Biochemist: The target is a BrnT family toxin from Cyanophyceae: MELAFEWDKQKAKINQRKHNISFEEASTVFDDPLAVNFDDPDHSTGENRYLIIGLSDQGKFLFVSYTDRDHKIRLISARLVTPKERRYYERENPR

The starting nanobody, numbered sequentially along its chain, is: QVKLEESGGGSVQTGGSLRLTCAASGRIGSNYVMGWFRQAPGKEREFVSGIVRGTGLTGYADSVKGRFTISRDNAKNTVDLQMNSLKPEDTAIYYCAAYTLGKMGRDDVPDAYWGQGTQVTVSS

Structural biologist: Every structure and binding effect we discuss is computed, with nothing measured.

Biochemist: What happens with R27N and L101H in the binder?

Structural biologist: That candidate is far less likely to bind, by the model. In the starting design, our reference, R27 in CDR1 hydrogen-bonds to the backbone of target E92, and L101 in CDR3 rests against target F30. The mutant has no reliable placement, and the two effects can't be separated.

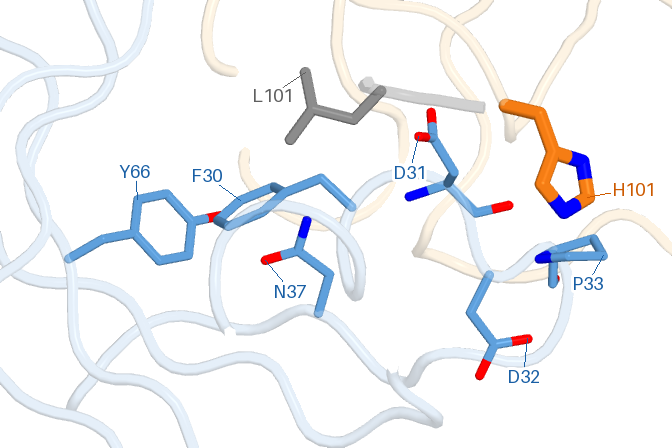
L101H overlaid on the reference pose, with the old side chain gray, the new one orange, and target residues, including F30 and Y66, blue. Each close-up shows one of several predicted models, with close polar atoms joined by dashes; the description keeps to bonds found in a majority of the models.

Biochemist: What about T100E with G105E, both in CDR3?

Structural biologist: The pair is computed to be strongly unfavorable. T100 lies against target D31 and P33, while G105 has no steady partner. No dependable complex emerges, possibly because the added negative charge is repelled near target D31.

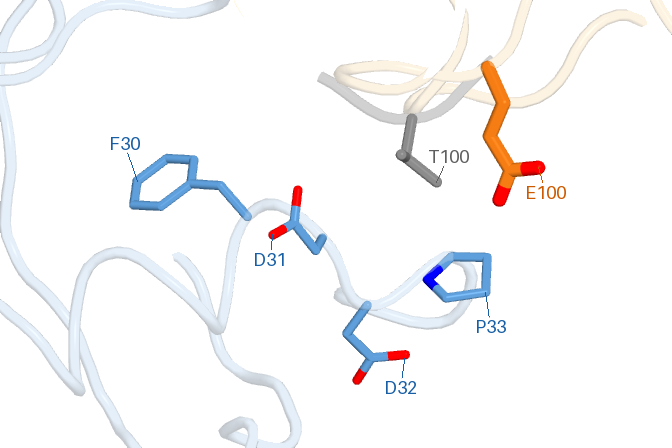
T100E beside target D31, D32 and P33.

Biochemist: And T55V, in CDR2?

Structural biologist: It is computed to be favorable and becomes the reference. Valine touches target N37, F38 and Y50, just as threonine does. Swapping a hydroxyl for a methyl preserves the shape and probably suits this partly aromatic strand surface better.

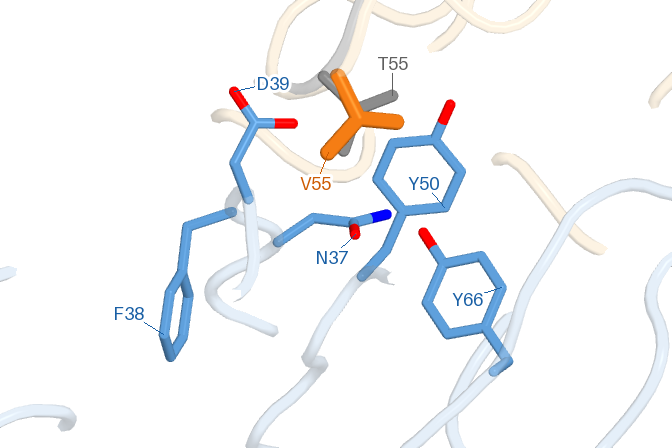
T55V with target N37, F38 and Y50.

Biochemist: How does T100I with G105Y fare?

Structural biologist: It is less likely to bind, by the model, so the reference stands. I100 still meets target D31 and P33, and Y105 reaches target L3 and F5. Binder S30 and K65 gain hydrogen bonds to the target's A35 backbone and H71, respectively. But binder K103 loses its salt bridge to target D31, which may outweigh those gains.

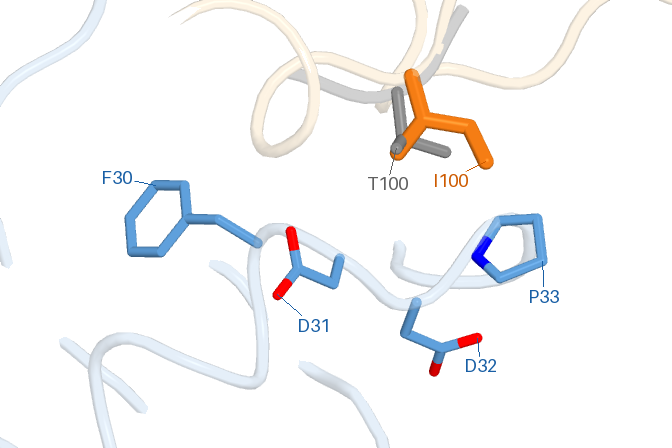
T100I near target D31 and P33.

Biochemist: What do V55I and L57V do in CDR2?

Structural biologist: Together they are computed to be very unfavorable. In the reference, V55 sits against target N37, F38 and Y50, and L57 against target D68. The candidate can't be placed with confidence. Both mutations stay hydrophobic, so shape may be the issue at either position.

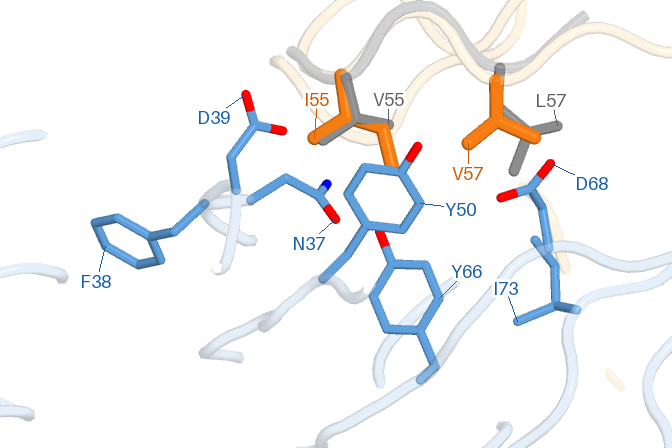
V55I and L57V among target F38, Y50 and D68.

Biochemist: Suppose the binder takes Y32E and G102E?

Structural biologist: By the model, it becomes much less likely to bind. Y32 in CDR1 leans on target P33, and G102 in CDR3 makes a backbone-to-backbone hydrogen bond with target F30. The new arrangement is uncertain. Losing the ring, crowding the glycine site or bringing acids near target D31 and D32 could each contribute.

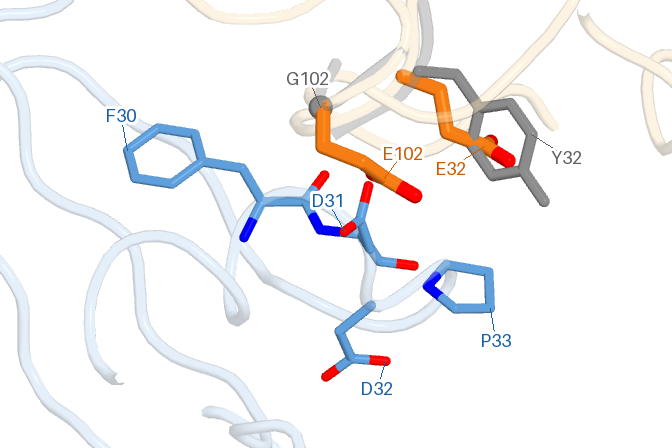
G102E and Y32E superimposed on the reference pose beside target F30 through P33.

Biochemist: What about L101N alone?

Structural biologist: That is computed to be highly unfavorable, and no trustworthy pose results. Asparagine is close to leucine in size but polar, which suggests that the contact with target F30 needs a nonpolar partner.

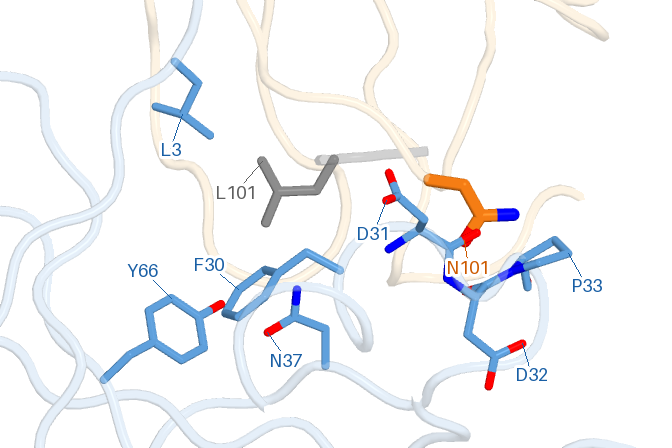
L101N laid onto the reference pose near target L3, F30 and Y66.

Biochemist: And G54P, in CDR2?

Structural biologist: This candidate is far less likely to bind, by the model. G54 only grazes target N37 and F38, and the mutant has no settled position, so contacts don't explain it. Proline may forbid a loop shape that glycine allows.

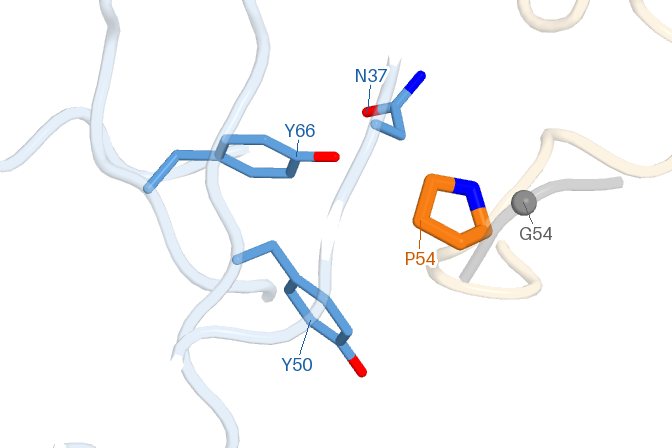
G54P with target N37, Y50 and Y66.

Biochemist: How does V55Q compare with the reference?

Structural biologist: It is computed to be strongly unfavorable. Glutamine keeps target Y50 and adds a hydrogen bond to target Y66, but gives up target N37 and F38. Binder S30 also stops nestling against N37. Compact nonpolar packing seems worth more here than the new bond.

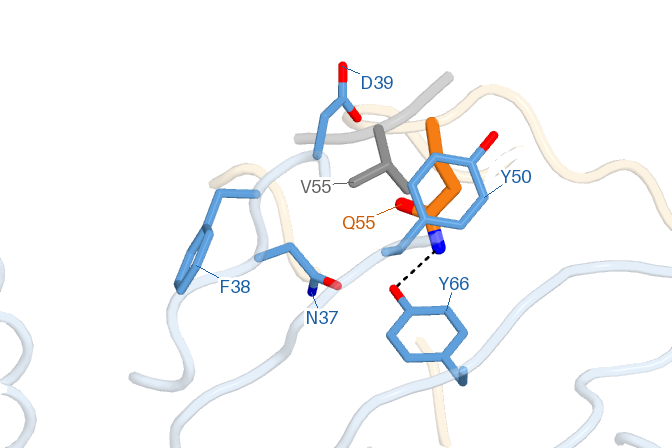
V55Q among target N37, F38, Y50 and Y66.

Biochemist: What of T100D with L101M?

Structural biologist: The model makes that candidate much less likely to bind and gives it no reliable pose. Aspartate puts an acid where threonine meets target D31, and methionine puts a more flexible chain where leucine meets target F30. Either could be responsible.

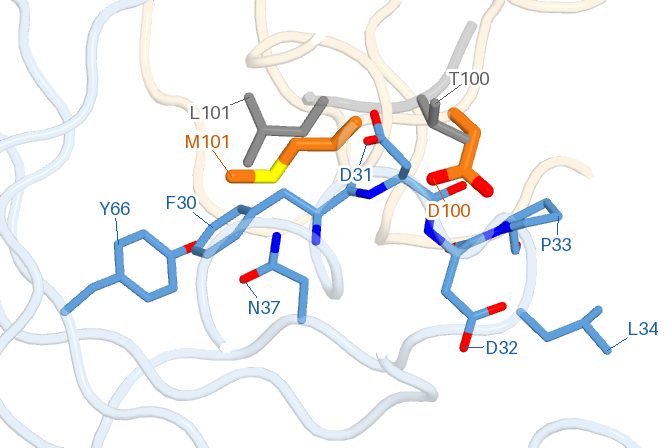
L101M and T100D overlaid on the reference pose near target F30, D31 and P33.

Biochemist: And L101F with D107N, both in CDR3?

Structural biologist: This candidate is more likely to bind, by the model, and both mutations join V55 in the reference. Where leucine touches only target F30, phenylalanine also reaches target L3, Y66 and I73, apparently filling a hydrophobic patch. Binder position 107 has no steady contact before or after. That points toward F101, but neither mutation appears alone, and removing a negative charge might also matter.

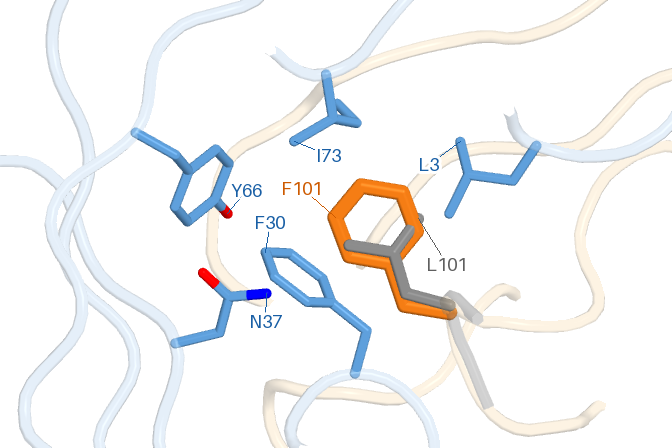
L101F with target L3, F30, Y66 and I73.

Biochemist: What happens with T100M and R106K, in the same loop?

Structural biologist: They are computed to be very unfavorable. M100 retains target D31 and P33, and K106 touches target E2 as arginine does. The unchanged partners leave this result unexplained.

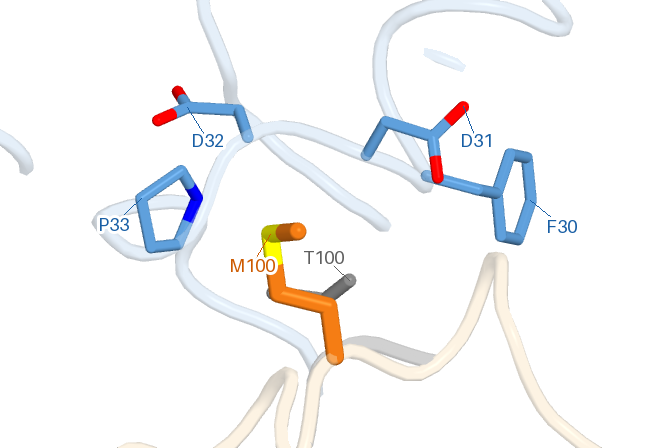
T100M beside target D31 and P33.

Biochemist: How about N31G with F101H?

Structural biologist: By the model, that nanobody is far less likely to bind. N31 in CDR1 hydrogen-bonds to target N37 and the backbones of target F30 and D32, and touches target A35. Glycine removes that side chain, while histidine brings a more polar ring to F101's hydrophobic patch. Both are plausible costs, though the resulting pose is uncertain.

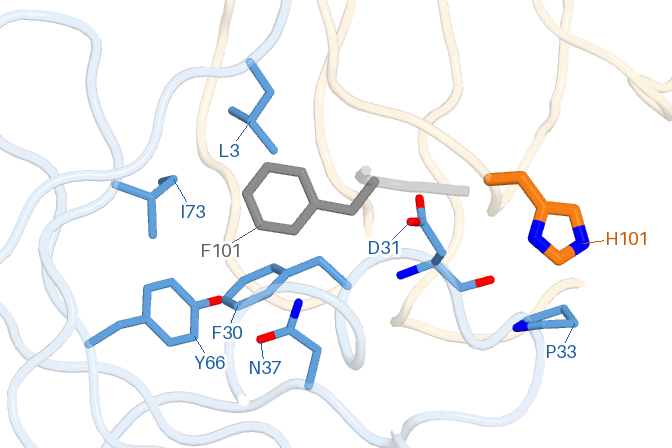
F101H superimposed on the reference pose among target L3, F30, Y66 and I73.

Biochemist: And S30Y, in CDR1?

Structural biologist: It is computed to be highly unfavorable. Serine tucks against target N37 and hydrogen-bonds to its backbone. Tyrosine may be too large for that space, although there is no dependable structure to show it.

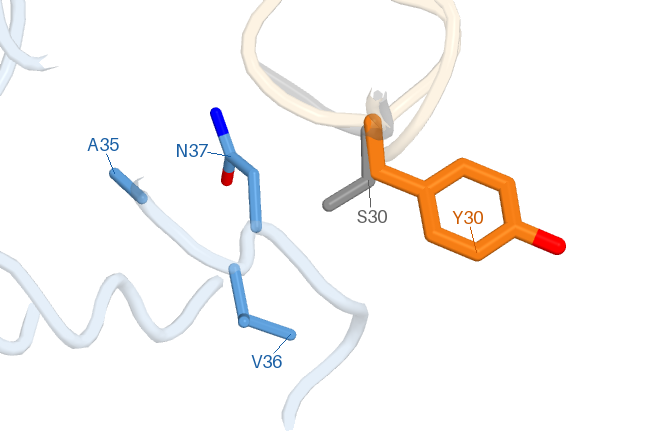
S30Y laid onto the reference pose beside target A35, V36 and N37.

Biochemist: What does T100Y do alone?

Structural biologist: It leaves the nanobody much less likely to bind, by the model. Tyrosine still contacts target D31 and P33, but binder K103 loses its salt bridge to D31, as in the candidate containing I100. Extra bulk may disturb the loop, though the candidate containing M100 fares poorly without losing that bridge.

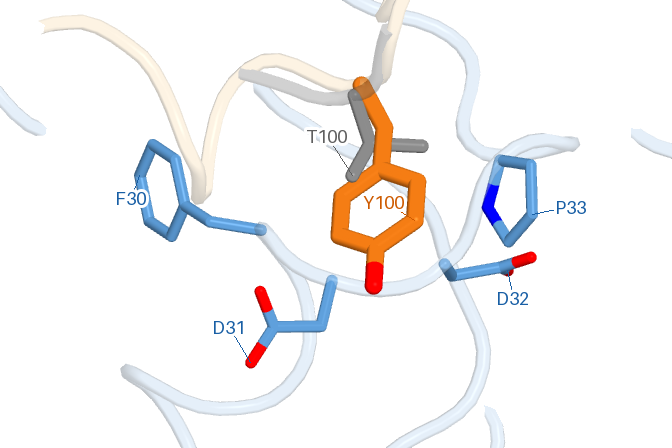
T100Y near target D31 and P33.

Biochemist: And G105D, in CDR3?

Structural biologist: That mutation is computed to be strongly unfavorable. Glycine just brushes target M1 and E2, and aspartate only skims M1. So small a contact change explains little, but repulsion from target E2 or lost backbone freedom is possible.

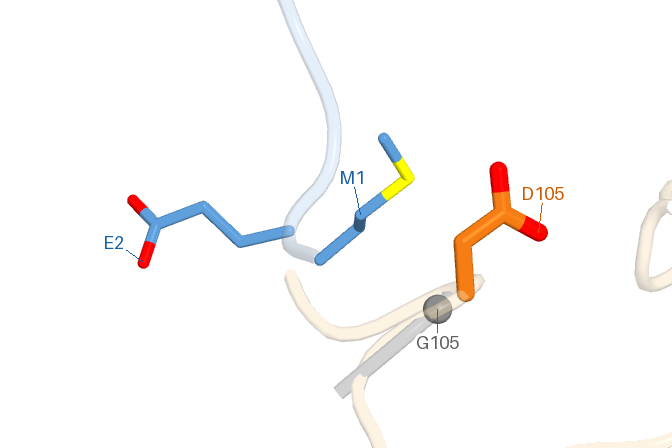
G105D beside target M1 and E2.

Biochemist: Which design comes out best overall?

Structural biologist: The one carrying T55V, L101F and D107N. It has a confidently predicted interface and is far more likely to bind than the starting design, by the model: QVKLEESGGGSVQTGGSLRLTCAASGRIGSNYVMGWFRQAPGKEREFVSGIVRGVGLTGYADSVKGRFTISRDNAKNTVDLQMNSLKPEDTAIYYCAAYTFGKMGRNDVPDAYWGQGTQVTVSS

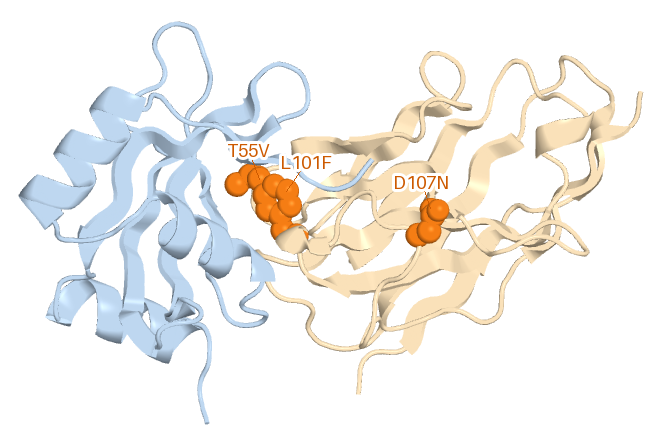
The final complex, with the target pale blue, the binder pale orange, and the side chains from T55V, L101F and D107N as orange spheres.

Biochemist: So what does this target want from a binder?

Structural biologist: The predictions favor well-fitted nonpolar side chains at two sites: a compact valine at binder position 55, against target N37, F38 and Y50, and phenylalanine at 101, seen only alongside N107, against target L3, F30, Y66 and I73.

Around these, they favor keeping the binder's polar network: small S30 and the N31 amide at target N37, R27 at the backbone of target E92, and positive K103 at target D31. Binder G102 and M104 pair backbone to backbone with target F30 and L3, respectively. Binder Y32 and a small T100 cover target P33, while L57 meets target Y50 and D68. Many of these roles rest on contacts or paired mutations alone.

They argue against polar residues at binder positions 55 and 101, bulk at 30 and 100, proline at 54, and new acids in CDR3 near the target's E2, D31 and D32. Extra contacts are not expected to help reliably when they displace existing ones.